A helical minibinder against NirD

The starting design is a 93-residue minibinder that lays its third and fourth helices across strands and loops of NirD, the small subunit of a bacterial nitrite reductase. All the structures and binding changes described here are computed predictions, not observations.

NirD sequence: MNAVVSESNDWLEIGKIEDIPKLGSRVVKRAEGDIAIFRNSDNEVFALLNRCPHKGGPLSEGIVYGKTVTCPMHNWCLGLNNGEAVAPDEGCTPTYPIKIEGEKVFLSLQQQNDCEAETE

Starting binder: SAAERALRELRRAMRRLQREEDPDRIGAIVGEIVGALERLVEADPGSREYRRLRVAWGLFAVALADFPDMPEEYRIQLAFVRRMAARALEELQ

Modelled complex:
């Protein structure tokens, strides 16, 4: 079930940690751009725009290790905590705040990093 | 050439990775892949593609080594790594 967006920076309950595949992600669908919600082996959760800065590939198909996701399309590695491409690549994708309360995962649509979404 | 030899070694190791089931041997094969990529980077230091592959495969090597006692995470990582090798073999032909 997709979350309903609030205009007042409200936290959106998007499900439970168990809904997020280990070392992978699930997708929150939005007209403004899908958000991938990642889970690592330590059950840390991260939210990034589901668009690789290279050519818009879906980061949600990538593999998580530590605080890095590796996109299978072109082998770009991005930091989950900052949305930045790992050298030798340059670029970034927006990141969003996550809050965990018990088993519940909450997403804020207020972008947390300084990245401007790549266009074209 | 040294680059041509490294590329052949890379492809061979990636093909072997598809079939190997022994974790110790898998680790060695991934090490061979990383080593071949290092030689490709040395032969063509300007190639962003070879440097990017070296970074990705370095992470794969560390990830597979980090999960020897956690079979679920190891299996998830290995499946992804095998998929990446298969894709690379198609692109390198």
């Amino acid at each position: 079930m997709n979350a309903v967006v609030s205009e007042s920076n409200d936290w959106l309950e998007i499900g439970k940690i168990e809904d997020i595949p280990k070392l992978g992600s699930r997708v929150v669908k939005r007209a403004e751009g899908d958000i991938a919600i990642f889970r690592n082996s330590d059950n840390e959760v991260f939210a990034l725009l589901n668009r690789c800065p290279h050519k818009g590939g879906p980061l949600s198909e990538g593999i998580v290790y530590g605080k890095t996701v590796t996109c299978p399309m072109h082998n770009w590695c991005l930091g989950l905590n900052n949305g930045e491409a790992v050298a030798p690549d340059e670029g970034c994708t927006p990141t969003y705040p996550i809050k965990i309360e018990g088993e519940k995962v909450f997403l804020s649509l207020q972008q947390q990093n300084d990245c401007e979404a790549e266009t074209e | 050439s040294a680059a041509e030899r490294a590329l052949r070694e890379l492809r061979r190791a990636m093909r072997r990775l598809q079939r190997e089931e022994d974790p110790d041997r898998i680790g060695a094969i991934v090490g061979e892949i990383v080593g071949a990529l290092e030689r490709l980077v040395e032969a063509d230091p300007g190639s962003r593609e070879y440097r990017r592959l070296r970074v990705a495969w370095g992470l794969f090597a560390v990830a597979l080594a980090d999960f020897p006692d956690m079979p679920e995470e190891y299996r998830i990582q290995l499946a992804f790594v095998r998929r990446m090798a298969a894709r690379a073999l198609e692109e390198l032909q």

On binder helix 3, Arg48 and Arg52 form salt bridges with target Asp89, while Val62, Ala63, Asp66 and Phe67 gather around target Tyr65. On helix 4, Glu72 and Glu73 pair with target Lys22, Ile76 rests on target Leu23, and Phe80 covers target Gly62, Ile63 and Pro72. Each mutant is made from the best binder so far, the incumbent, and compared with it.

So, the E4R+A88K mutant versus the starting design: the mutant is predicted to bind tighter, and it becomes the incumbent. Neither position touches NirD steadily, before or after. Elsewhere, binder Ala56 settles onto target Asn75 and binder Arg48 loses its salt bridge, but the contacts offer no clear explanation for the gain.

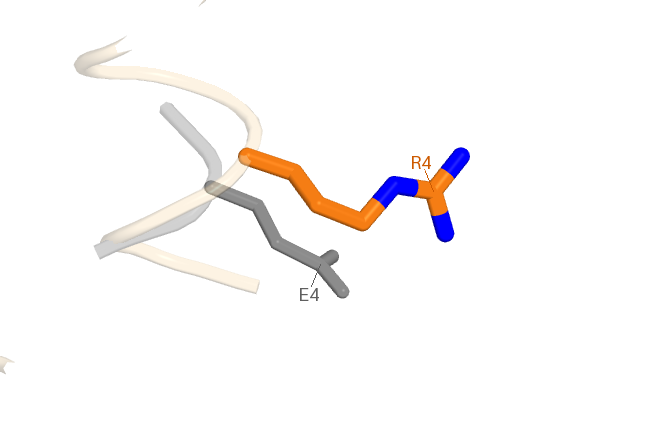
E4R, with the old side chain gray and the new one orange; target residues, blue in close-ups, are too distant to appear here. In every panel, a dashed line is a polar contact in that particular model; a bond that most other predictions lack is treated as absent in the text.

The change is V62Y+D66Y+I76Q+Q77F, and the modelled hold on the target is far looser. Binder Phe77 gains packing on target Ile63 and Tyr65, but the hydrogen bond from binder Asp66 to that tyrosine disappears. Binder Gln76 trades nonpolar packing for a hydrogen bond to the backbone of target Lys22. The losses apparently outweigh the added aromatic surface.

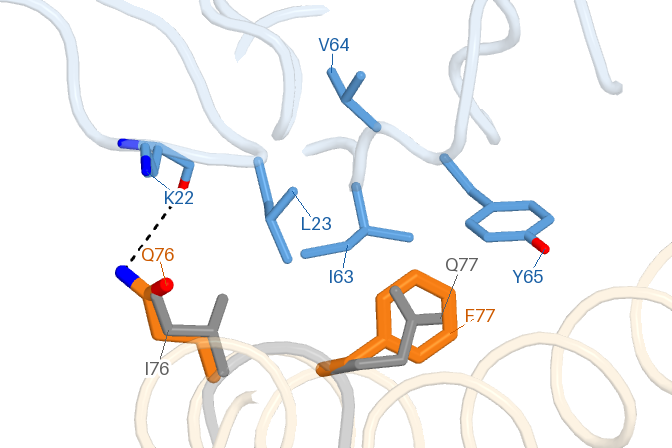
Q77F and I76Q beside target Lys22, Leu23, Ile63 and Tyr65.

Engineered into the incumbent, F60Q+F80I+R87I greatly loosens predicted binding. The mutant has no reliable placement, so I can only reason from what is removed: two aromatic rings over the target patch around Ile63, Thr70 and Pro72, and binder Arg87's hydrogen bond to that proline's backbone.

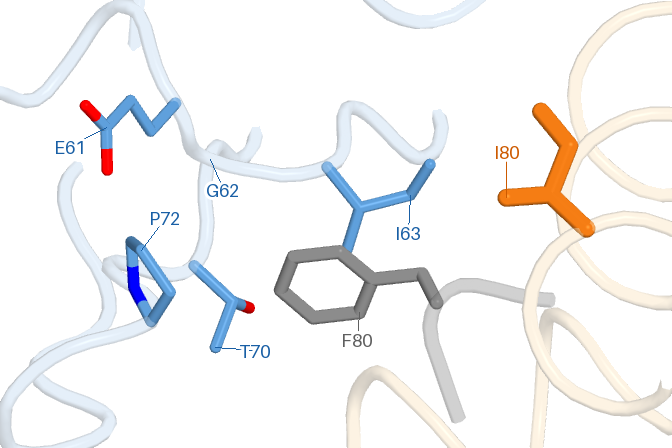
F80I, overlaid on the incumbent's pose, near target Gly62, Ile63 and Pro72.

Consider P23S+F60Y+D66R+M84L, which is expected to worsen binding severely. Again the binder cannot be positioned with confidence. Reversing the charge of binder Asp66, the hydrogen-bond partner of target Tyr65, is one suspect, though the side chains facing target Thr70 and Pro72 change too.

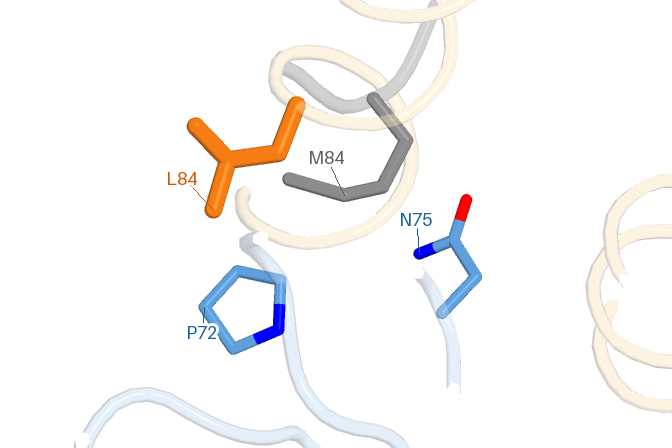
M84L, overlaid on the incumbent's pose, near target Pro72 and Asn75.

Set R51E+R52I+F67V+E73F against the incumbent, and the mutant is computed to bind far more weakly. Its pose is uncertain. It lacks the binder's salt-bridge partner for target Asp89, one for target Lys22, and the ring between target Leu23 and Tyr65, which plausibly undermines both ends of the interface.

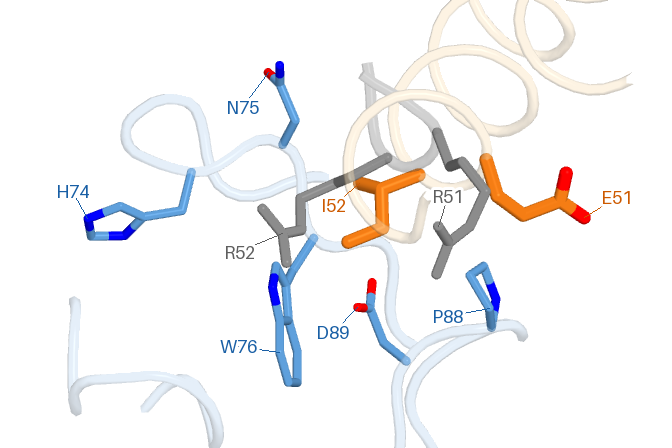
R52I and R51E with target Asn75, Trp76, Pro88 and Asp89.

With F60P+D66A+E73Y+F80M, the predicted hold is much looser. No trustworthy arrangement emerges. Proline is likely to disrupt binder helix 3, and the other replacements remove a hydrogen-bonding group, a paired charge and an aromatic ring, so the blame cannot be divided.

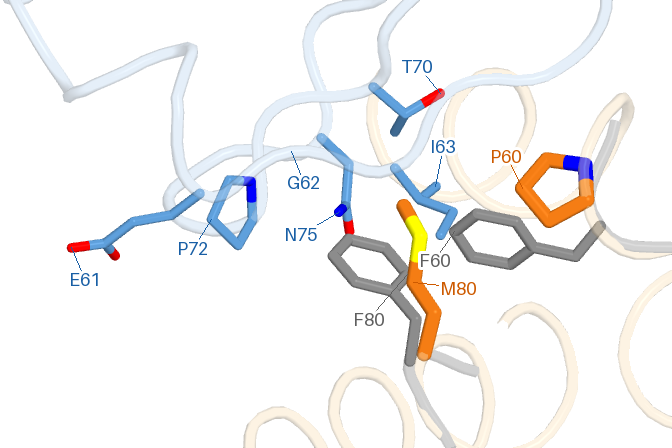
F80M and F60P, overlaid on the incumbent's pose, near target Ile63, Thr70 and Pro72.

Built into the incumbent, R5E+F67Y+M70R+M84T tightens modelled binding, and all four replacements carry forward. Binder Tyr67 keeps a ring against target Leu23 and Tyr65, and binder Arg70 just reaches target Ser41. Binder Thr84 gives up the methionine's packing on target Pro72, while Glu5 sits off the interface in helix 1. These contacts do not readily account for the improvement.

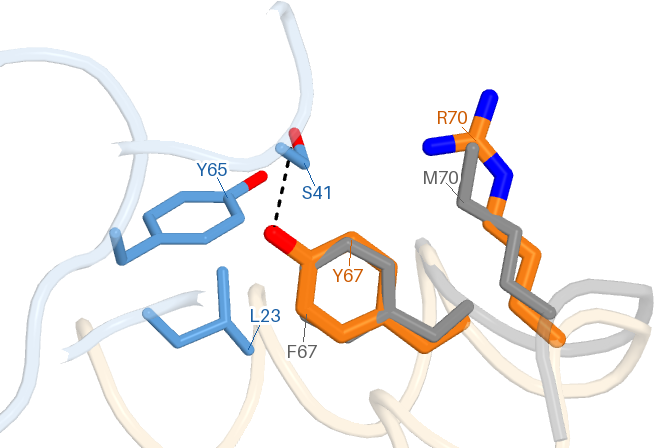
F67Y and M70R beside target Leu23, Ser41 and Tyr65.

Take F60H+Y67H+T84Y, which is predicted to make binding much worse. The smaller, more polar histidines only graze the target where the old rings were seated. Binder Tyr84 finds target Asn75, but binder Ala56 loses that residue and binder Phe80 leaves target Pro72. Poorer packing overall is the likely cost.

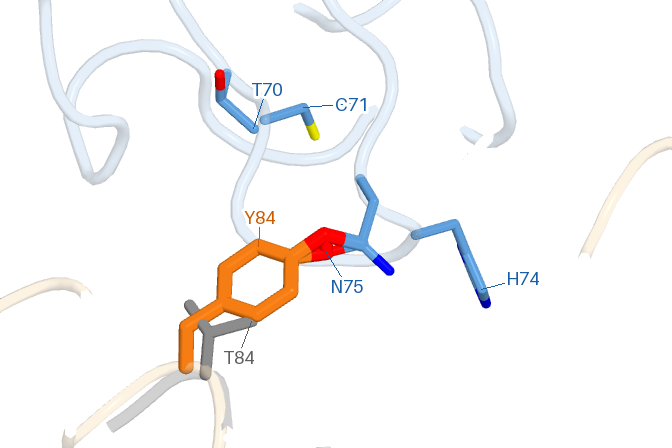
T84Y beside target Thr70, Cys71, His74 and Asn75.

Now A56V+V62A+P68R versus the incumbent: the mutant is expected to bind tighter, and it takes over. Binder Val56 spans target Thr70 and Asn75, where alanine reached only the asparagine, although binder Phe60 loses its packing on the threonine. Binder Ala62 still meets target Tyr65, perhaps leaving room for binder Leu59, which shifts there from target Cys77. Binder Arg68 makes no lasting contact, but nearby Arg70 now hydrogen-bonds to the backbone of target Ser41. Helix 3 seems to fit better, though no single replacement can claim the credit.

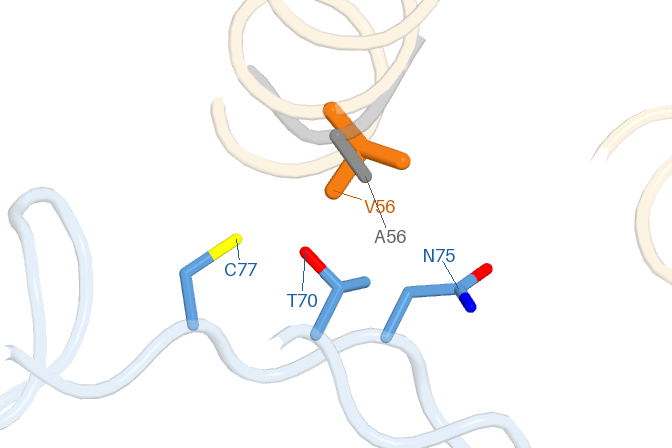
A56V beside target Thr70, Asn75 and Cys77.

The change R48H+A62T+R70L+E73L gives a looser computed hold. Binder Leu73 still lies against target Lys22 but cannot pair with its charge, and the bond from binder position 70 is gone. The binder's Leu59 and Asp66 also stop packing against target Tyr65, possibly crowded by the new threonine.

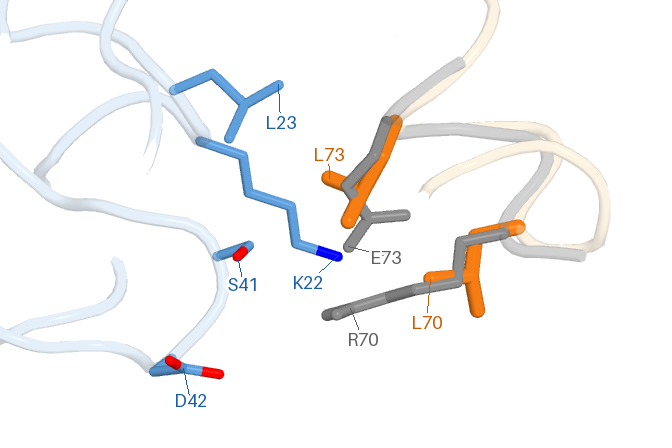
E73L and R70L with target Lys22, Leu23, Ser41 and Asp42.

Introduced into the incumbent, A62E+Y67V+R70S+Q77L sharply loosens predicted binding. Binder Tyr67 had been bridging target Leu23, Ser41 and Tyr65, and valine reaches none of them steadily. Binder Ser70 also falls out of contact, while Glu62 and Leu77 add no new partners. I suspect the missing ring.

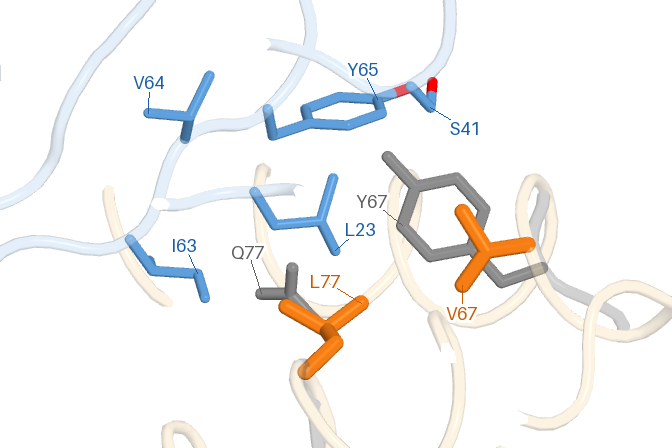
Y67V and Q77L with target Leu23, Ser41, Ile63 and Tyr65.

Consider A62M+Y67Q+E72R, which worsens modelled binding. Binder Met62 stays on target Tyr65, but binder Gln67 merely brushes the surface the ring covered. Binder Arg72 abandons the salt bridge to target Lys22, as one would expect of like charges.

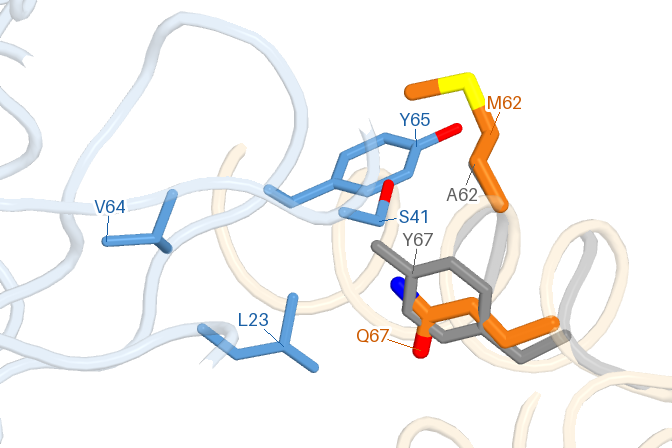
Y67Q and A62M with target Leu23, Ser41, Val64 and Tyr65.

Compared with the incumbent, R48F+Q77N is predicted to bind more weakly. Binder Phe48 only skims target Pro88, where the flexible arginine had packed, and binder Asn77 stays as marginal as the glutamine. A new hydrogen bond from binder Tyr67 to target Ser41 apparently does not compensate.

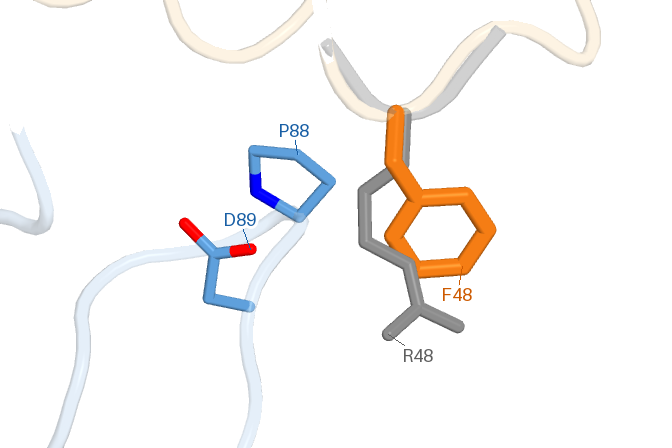
R48F beside target Pro88 and Asp89.

With D24A+L59M+R70E, the expected hold is about the same, and the incumbent stays. Binder Met59 lies on target Thr68 and Cys77 instead of Tyr65, and binder position 24 remains off the interface. Binder Glu70 loses the bond to target Ser41, so either that bond matters little or the other replacements offset its loss.

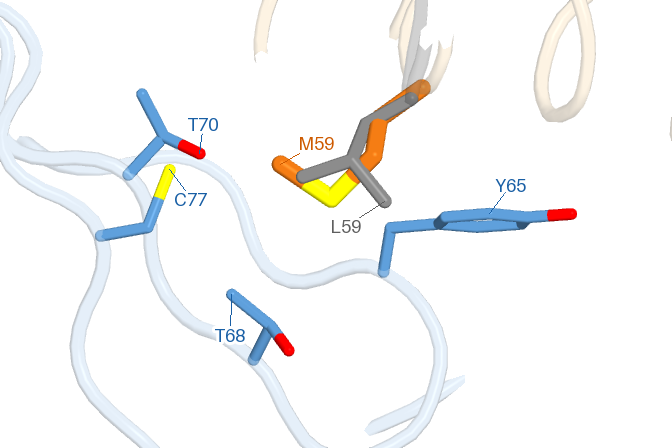
L59M among target Tyr65, Thr68, Thr70 and Cys77.

Engineered into the incumbent, R52S+A62F+Y67W+E72D loosens computed binding drastically. The mutant's placement is unreliable. Serine is too short to mimic binder Arg52, which lay along target Asn75, Trp76 and Pro88 while pairing with Asp89, and the enlarged side chains may also crowd target Tyr65.

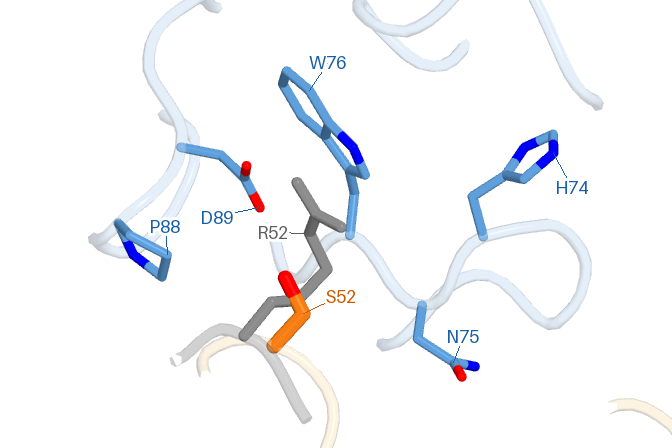
R52S, overlaid on the incumbent's pose, near target Asn75, Trp76, Pro88 and Asp89.

Take A62I+E73M, which is expected to worsen binding. Binder Met73 packs across target Lys22, Leu23 and Ser41 but forfeits the salt bridge. With the bulkier Ile62 on the binder, its Leu59 again leaves target Tyr65. Either loss could be responsible.

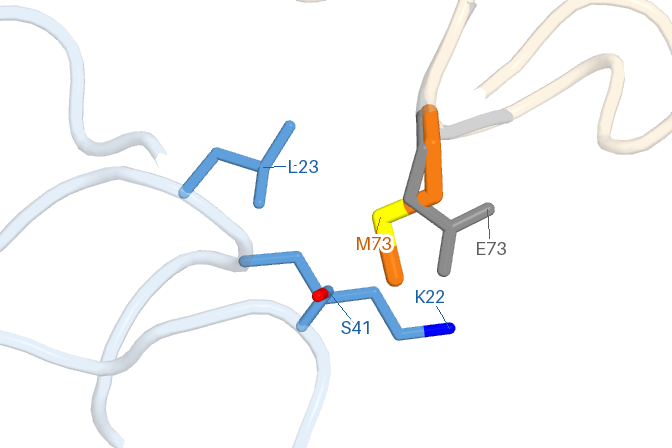
E73M beside target Lys22, Leu23 and Ser41.

So, R48M+V56G+I76D versus the incumbent: the mutant is modelled as binding far more weakly. Binder Met48 keeps target Pro88, but glycine removes the valine's packing on target Thr70 and Asn75 and may soften the helix. Binder Asp76 puts a charge beside nonpolar target Leu23 and hardly engages it, and binder Glu72 loses its salt bridge.

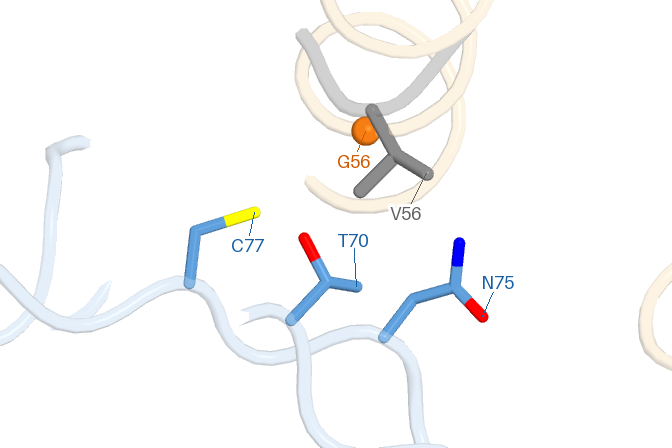
V56G with target Thr70, Asn75 and Cys77.

The change is A62V+Y67V+R70N, and the predicted hold is far looser. Binder Val67 only grazes target Ser41, binder Asn70 makes no stable contact, and binder Leu59 slips off target Tyr65. New contacts from the binder's Glu73 and Gln77 seem a poor substitute for what is lost.

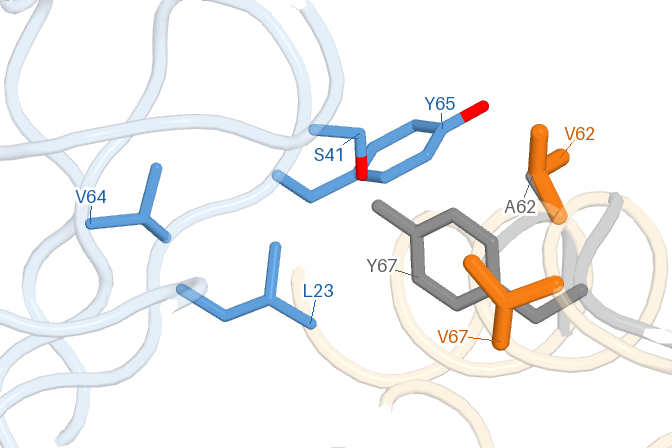
Y67V and A62V with target Leu23, Ser41, Val64 and Tyr65.

The best design overall is therefore E4R+R5E+A56V+V62A+F67Y+P68R+M70R+M84T+A88K. It is predicted to bind far better than the start, and its interface is modelled with confidence.

Final binder: SAAREALRELRRAMRRLQREEDPDRIGAIVGEIVGALERLVEADPGSREYRRLRVVWGLFAAALADYRDRPEEYRIQLAFVRRTAARKLEELQ

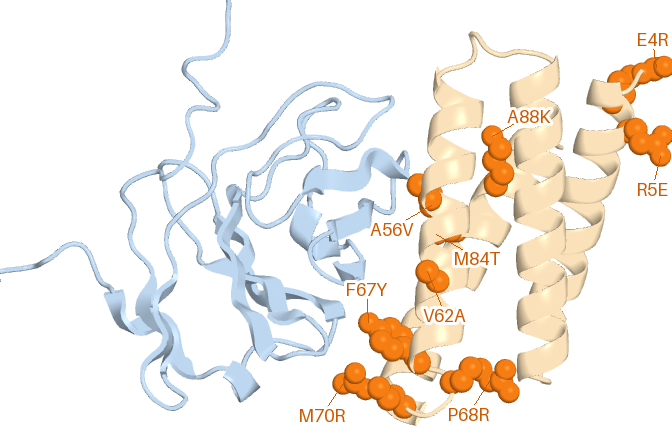
The final complex, with NirD pale blue, the binder pale orange and side chains that differ from the start as orange spheres.

Since no replacement is tested alone, what NirD wants at each position is an inference. On binder helix 3, the predictions favor arginines at 48, 51 and 52 against target Pro88, with the last also pairing with target Asp89, and a compact hydrophobe such as valine at 56 over target Thr70 and Asn75. Around target Tyr65 they favor small binder residues at 62 and 63, a hydrogen-bonding aspartate at 66, and tyrosine or phenylalanine at 67. Binder positions 59 and 70 appear more forgiving.

On binder helix 4, the predictions favor glutamates at 72 and 73 for target Lys22, isoleucine at 76 for target Leu23, phenylalanine at 80 over target Ile63 and Pro72, and arginine at 87 for that proline's backbone. In the binder they disfavor trading the salt bridges for hydrophobic contact, adding bulk at 62, shrinking the ring at 67, making 76 polar, and replacing Phe60, which is altered only in mutants that fare badly.